A binder for this site on an SCP-2 sterol transfer family protein from Bacillaceae has to satisfy several kinds of chemistry at once. The surface mixes greasy helical side chains with charged ones, beside a strand and loops whose backbone offers hydrogen bonds. The starting point was a 67-residue minibinder. All structures and binding effects described here were computed, not measured in a laboratory.

Target sequence: MSEQLLVDWKRRLENRDDLLHLYERKHLNIIVNVEDFSAWIEIHSGIVELHADSQSLSTVSLHVKATKDIAVKLFNGERKLTMFPAELASWKGRYSDCLLFETLLYLP

Starting binder: QPVYIEDPNGNIFYIEDEDDVEDIEEILKFRLALERERAPDGESREYYEREFRRQLEEVRAAAEAAQ

Predicted complex (target, then binder):
């Protein structure tokens, strides 16, 4: 179920050609920890890749932690990442990376 | 040197240099354009514009402090 959530999000994002210019020249390694699982997302050269574990990522750009219910809302684009209390959804990393990821979550 | 910012929810993040500021400004401008198109009324549109200005001023102040 969680894997399908990410696959569906990735598909929606890839169908948004108007967003491509925001991330096509970026290389981001994002870890999202959700209660009992983790998602490892690499964005590079305009491609979004979902990894089986963090060991395939070279350097972590952004670390996001969320409860399961909140993660569902985030990947479905229902709420903005930065609008949650830290106990429900928190992040650590470069501000530009956080805003970029938020945008790629929210707008597709 | 990076400038660290704490948001109202207690998250800590940073701005490393002026390239980060440029990236932030580009993202904010793009989001404002889309949010204005999707706004259900003029009150919502004005809210999005005020938030954009507030965020941009915050980022510029942080970048100035980093110098």
């Amino acid at each position: 179920m969680s894997e399908q959530l990410l696959v569906d999000w990735k598909r929606r994002l890839e169908n948004r050609d108007d967003l491509l210019h925001l991330y096509e020249r970026k290389h981001l390694n994002i870890i999202v920890n959700v209660e009992d699982f983790s998602a490892w997302i690499e964005i590079h050269s305009g491609i979004v890749e979902l990894h089986a574990d963090s060991q395939s990522l070279s350097t972590v750009s952004l670390h996001v932690k969320a409860t399961k219910d909140i993660a569902v809302k985030l990947f479905n684009g229902e709420r903005k990442l930065t609008m949650f209390p830290a106990e429900l959804a928190s992040w650590k990393g470069r501000y530009s990376d956080c805003l970029l990821f938020e945008t790629l979550l929210y707008l597709p | 040197q990076p400038v660290y910012i704490e948001d109202p929810n207690g998250n800590i993040f940073y701005i490393e240099d002026e390239d980060d500021v440029e990236d932030i400004e580009e993202i904010l401008k793009f989001r404002l354009a889309l949010e204005r198109e999707r706004a259900p009324d003029g009150e919502s549109r004005e809210y999005y514009e005020r938030e954009f200005r507030r965020q941009l001023e915050e980022v510029r102040a942080a970048a100035e402090a980093a110098q």

The first mutant changed Arg31 to Gln in the binder's first helix, and predicted affinity was essentially unchanged. Arginine had formed a salt bridge with the target's Glu102 but sat near the like-charged Lys80. Glutamine hydrogen-bonded to both and to Thr103, apparently an even trade. The starting design was retained.

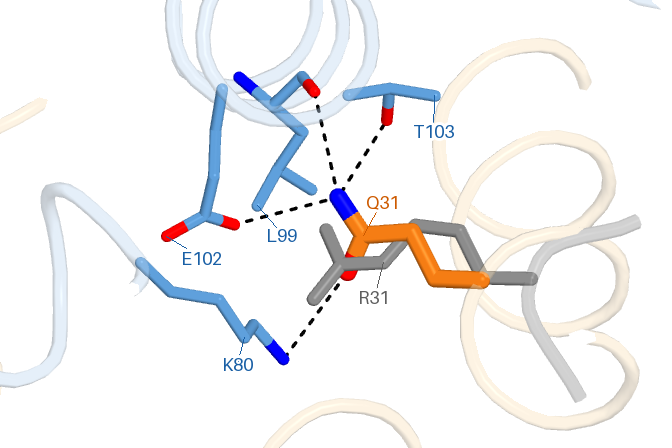
Arg31 to Gln near the target's Lys80, Glu102 and Thr103, with the old side chain gray, the new one orange and target residues blue. Only one of the repeated predictions is pictured each time, with dashes for its possible hydrogen bonds; the text counts only contacts that most of the models share.

Changing Phe13 to Leu, in the binder's second strand, made the modelled interaction stronger. Leucine kept the packing against the target's Trp91 and Tyr95 and also reached Lys92, perhaps fitting more easily than a rigid ring. This became the best design so far.

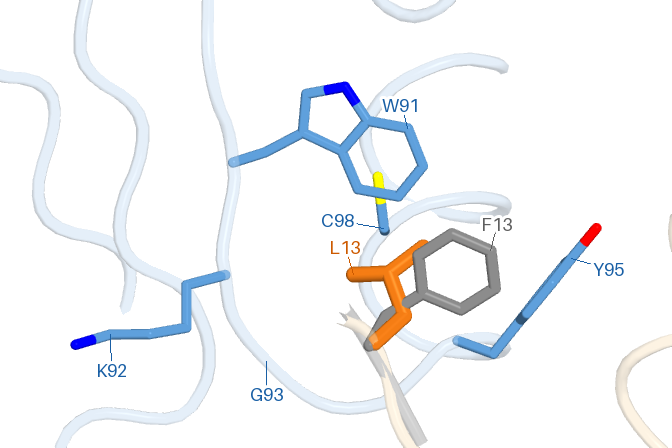
Phe13 to Leu near the target's Trp91, Lys92 and Tyr95.

When Leu13 went back to Phe and Asp20 to Ala in the first helix, predicted affinity fell. Phenylalanine gave up the target's Lys92, and alanine could not keep aspartate's salt bridge to the target's Arg94. Both losses may have mattered, and the mutant was dropped.

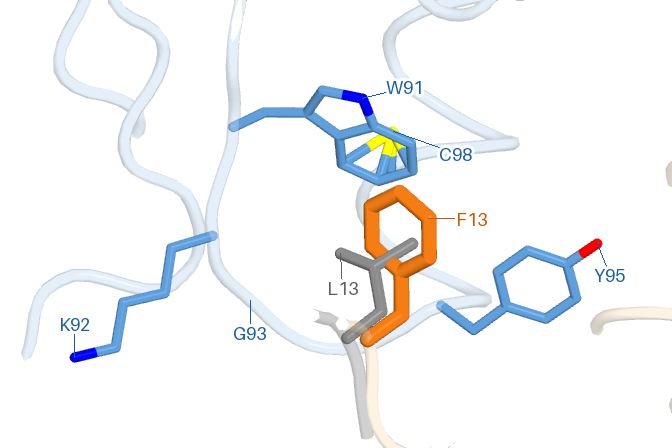
Leu13 to Phe near the target's Trp91, Lys92 and Tyr95.

Arg31 to Asn with Leu34 to Met, both in the first helix, left the modelled interaction much as it was. Asparagine lost the bridge to the target's Glu102, escaped Lys80 and hydrogen-bonded to Thr103. Methionine rested against the target's Leu107, which leucine had only grazed. Neither change was kept.

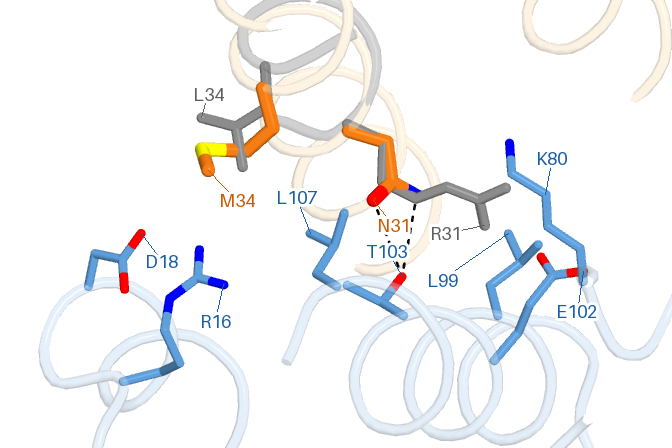
Arg31 to Asn and Leu34 to Met near the target's Glu102, Thr103 and Leu107.

In the same helix, Glu26 to Arg with Glu35 to Asp raised predicted affinity. Glu26 had made no lasting contact, whereas arginine brushed the target's His21, Leu22 and Lys26. The shorter Asp35 exchanged a salt bridge with the target's Lys80 for glancing contact with Lys80 and Tyr106. Such light contacts hardly explain the gain, but both changes were carried forward.

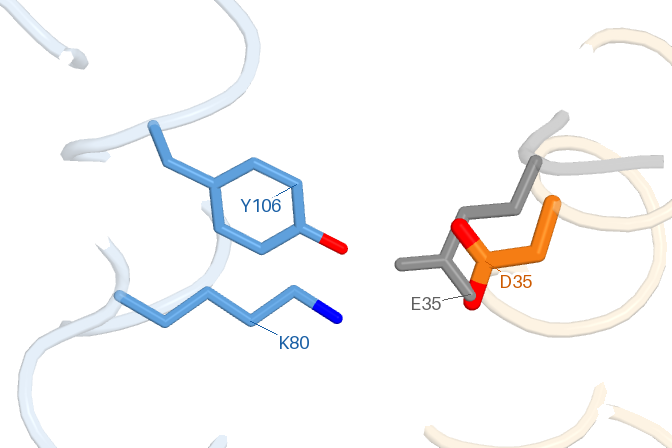
Glu35 to Asp near the target's Lys80 and Tyr106.

Glu16 to Pro, in the loop after the second strand, combined with Arg31 to Gln, was expected to reduce affinity sharply. The Glu16 salt bridge to the target's Arg94 vanished, as did backbone hydrogen bonds from the binder's Tyr14 to the target's Gly93 and Tyr95. Gln31 bonded much as before, so suspicion fell on proline, whose rigid backbone may have displaced the strand. The pair was discarded.

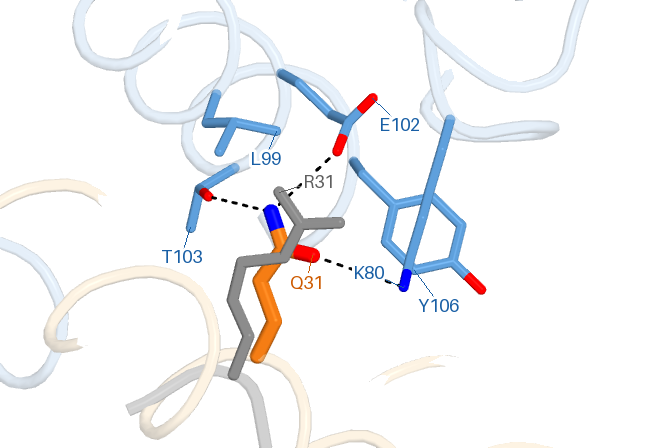
Arg31 to Gln near the target's Lys80, Glu102 and Thr103.

With Asn9 to Tyr in a loop and Asn11 to Tyr in the second strand, the modelled interaction got weaker. Asn9 had hydrogen-bonded to the backbone of the target's Thr82 and Phe84, bonds that Tyr9 lost. Tyr11 traded a bond to the target's Trp91 backbone for others at Leu81, Phe84 and Ala89. The large rings may have suited this turn less well than compact amides, and were not kept.

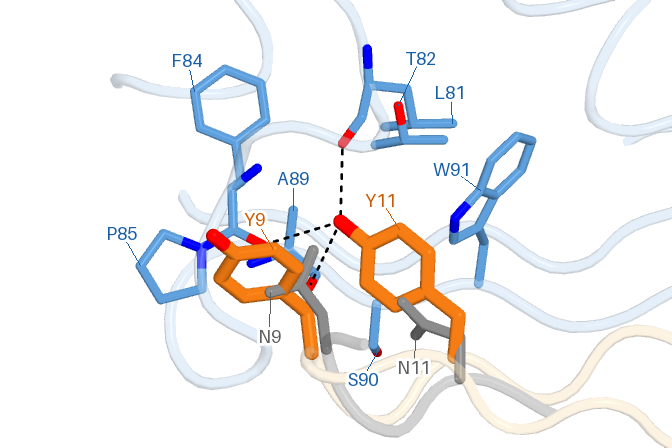
Asn9 to Tyr and Asn11 to Tyr near the target's Thr82, Phe84, Ala89 and Trp91.

Asn9 to Ala with Leu13 to Ile lowered predicted affinity. Alanine had no amide to bond with the target's loop, and isoleucine, branched close to the backbone, kept the target's Trp91 and Tyr95 but missed Lys92. Either could have been responsible, and both were set aside.

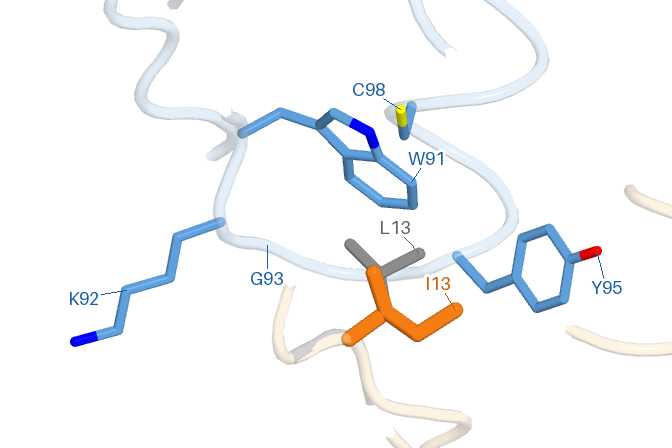
Leu13 to Ile near the target's Trp91, Lys92 and Tyr95.

Arg31 to Gln, now alone on the best design so far, had no appreciable effect on predicted affinity and was not adopted. Hydrogen bonds to the target's Leu99 backbone, Glu102 and Thr103 stood in for the salt bridge. This pointed to Pro16 as the cause of the earlier steep fall.

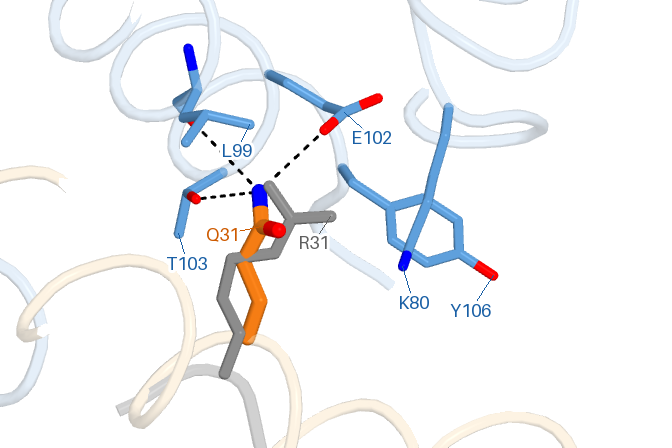
Arg31 to Gln near the target's Leu99, Glu102 and Thr103.

Asp23 to Gly with Ile24 to Arg, in the first helix, made the modelled interaction far weaker, and no reliable bound arrangement emerged. Asp23 had paired with the target's Lys26, while Ile24 had nestled against Tyr95, Ser96 and Leu99. Glycine tends to loosen helices, and arginine would bring charge into a largely greasy patch, so either may have contributed. The mutant was dropped.

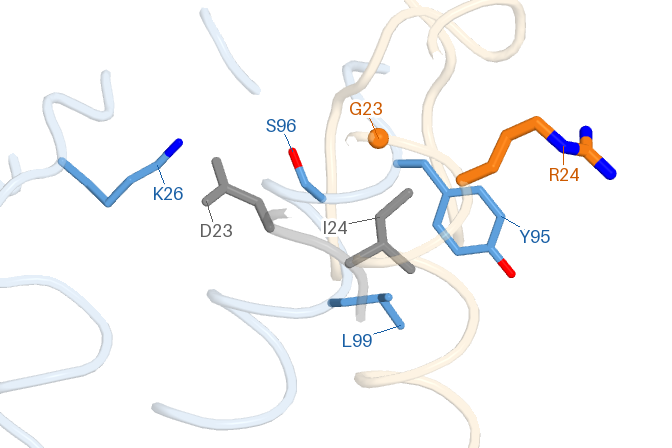
Asp23 to Gly and Ile24 to Arg, laid onto the earlier design's pose, near the target's Lys26, Tyr95, Ser96 and Leu99.

Tyr4 to Trp in the first strand, with Ala63 to Tyr in the second helix, was expected to enhance affinity. Neither position held on to the target before or after, so contacts offered no explanation. Larger aromatics might have steadied the binder's own fold. Both joined the best design so far.

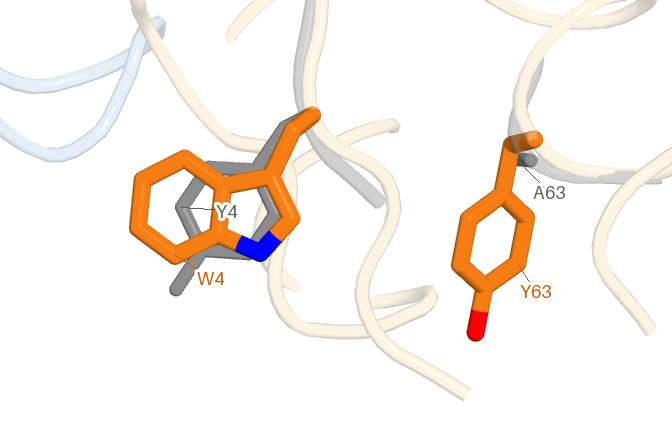
Tyr4 to Trp and Ala63 to Tyr, with no target residue close enough to be drawn.

Predicted affinity fell when Asp20 alone was changed to Ala. The salt bridge and packing with the target's Arg94 gave way to a faint touch on Ser96, suggesting that the charge pair was valuable in itself. Aspartate stayed.

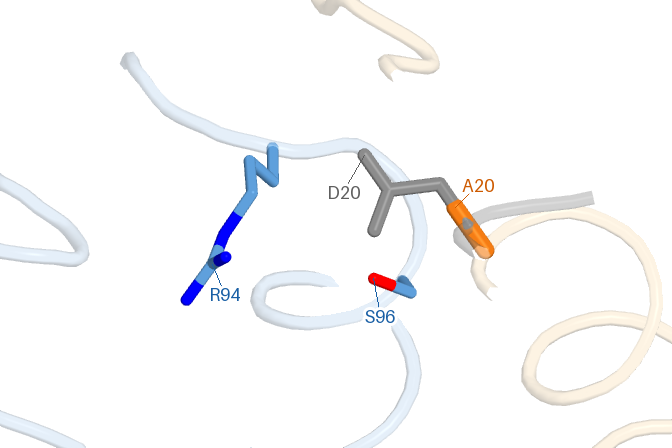
Asp20 to Ala near the target's Arg94 and Ser96.

Asn11 to Gln with Ile12 to Val, in the second strand, left predicted affinity about level. The longer amide moved its hydrogen bond from the backbone of the target's Trp91 to that of Ala89, while valine, like isoleucine, only skimmed the surface. Neither was retained.

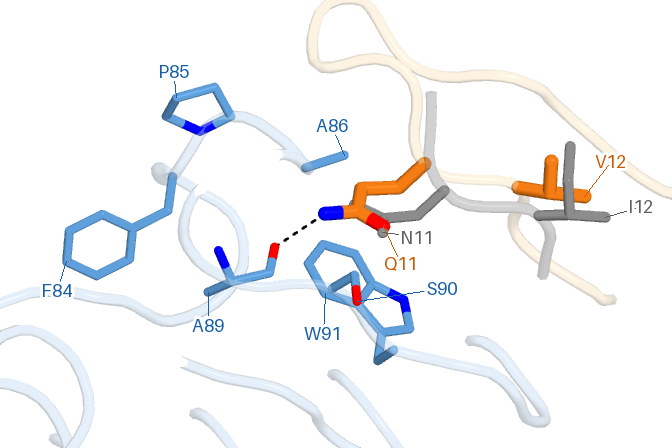
Asn11 to Gln and Ile12 to Val near the target's Ala89, Ser90 and Trp91.

Phe30 to Tyr, in the first helix, made little difference to the modelled interaction. Both rings lay against the target's Leu19, His21, Leu22 and Leu107, and the added hydroxyl found no evident partner. Phenylalanine remained.

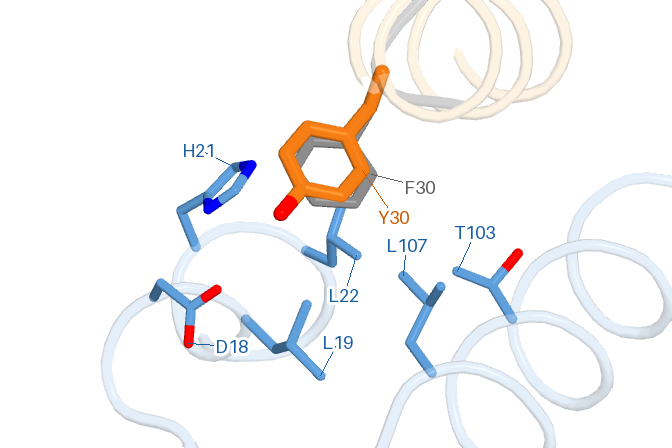
Phe30 to Tyr near the target's Leu19, His21, Leu22 and Leu107.

On changing Leu13 to Arg, predicted affinity rose. Arginine covered the target's Trp91 and Tyr95 as leucine had, plausibly because its long, flexible chain and flat cationic tip suit aromatic rings. Elsewhere, the binder's Asn9 gained a backbone bond to the target's Ala86 and lost its bond to Phe84, while the binder's Tyr14 lost one to Gly93. This became the best design so far.

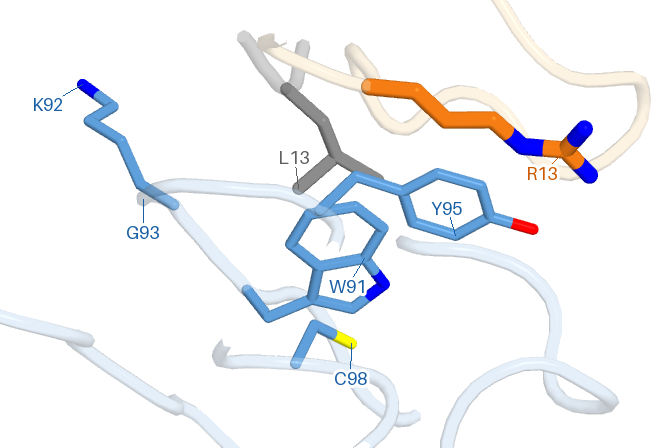
Leu13 to Arg near the target's Trp91 and Tyr95.

Ile12 to Pro with Arg13 to Phe weakened the modelled interaction greatly. Proline leaned on the target's Lys92 and phenylalanine still met Trp91 and Tyr95, so the contacts did not account for so large a drop. Proline lacks a backbone NH and may have strained the strand, compounding the return to a less favored ring. The pair was rejected.

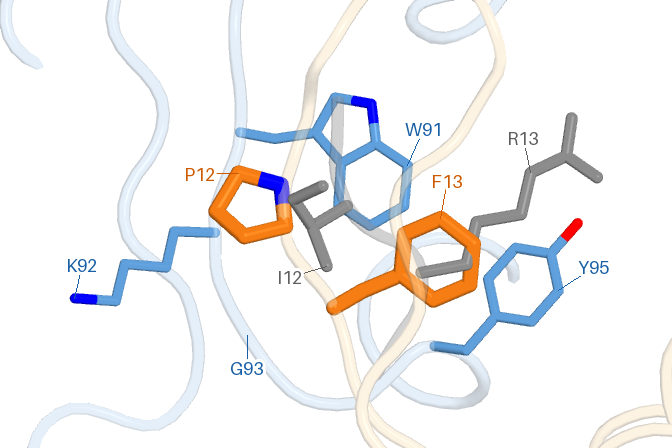
Ile12 to Pro and Arg13 to Phe near the target's Trp91, Lys92 and Tyr95.

Ile12 to Pro with Asp20 to Ala was expected to reduce affinity. Proline only grazed the target's Trp91, while alanine forfeited the Arg94 salt bridge and a hydrogen bond to Ser96. Since Ala20 had been unfavorable alone, proline's share was unclear. Neither change was kept.

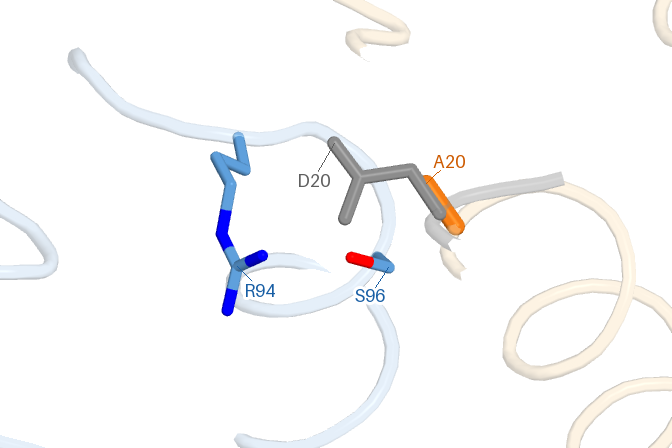
Asp20 to Ala near the target's Arg94 and Ser96.

The best design overall carried Tyr4 to Trp, Phe13 to Arg, Glu26 to Arg, Glu35 to Asp and Ala63 to Tyr. Its predicted affinity was far above that of the start, and its interface was modelled with confidence.

Final binder: QPVWIEDPNGNIRYIEDEDDVEDIERILKFRLALDRERAPDGESREYYEREFRRQLEEVRAAYEAAQ

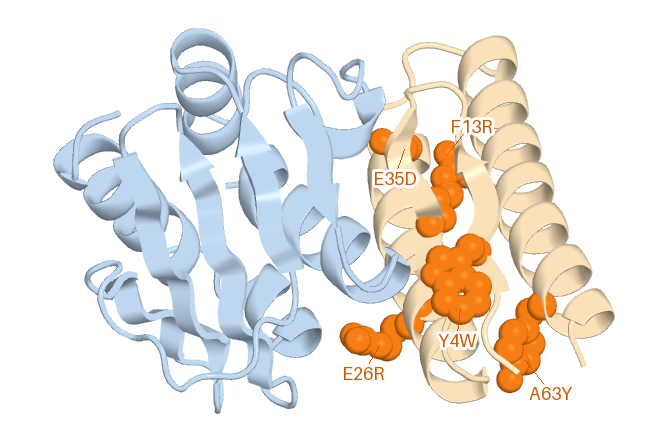
The final complex, with the target pale blue, the binder pale orange and side chains that differ from the start as orange spheres.

For this target, the predictions favor a binder strand running along the target's Trp91 to Tyr95, held by backbone bonds from Tyr14 and small amides at binder positions 9 and 11. At binder position 13 they prefer arginine, then leucine, over phenylalanine. They favor an acid at binder position 20 facing the target's Arg94, which the binder's Glu16 also engaged. Along the helix, the model kept the binder's Asp23 by the target's Lys26, the hydrophobic Ile24 and Ile27 on its Leu99, and an aromatic at position 30 on its Leu19 and Leu22. Binder position 31 tolerated either arginine or glutamine. Arg26 with Asp35, and Trp4 with Tyr63, were favored as pairs.

The predictions argue against removing the Asp20 charge and against proline at binder position 16. They also disfavor glycine at 23 with arginine at 24 and, though these were only tested alongside other changes, proline at 12 or the loss of Asn9.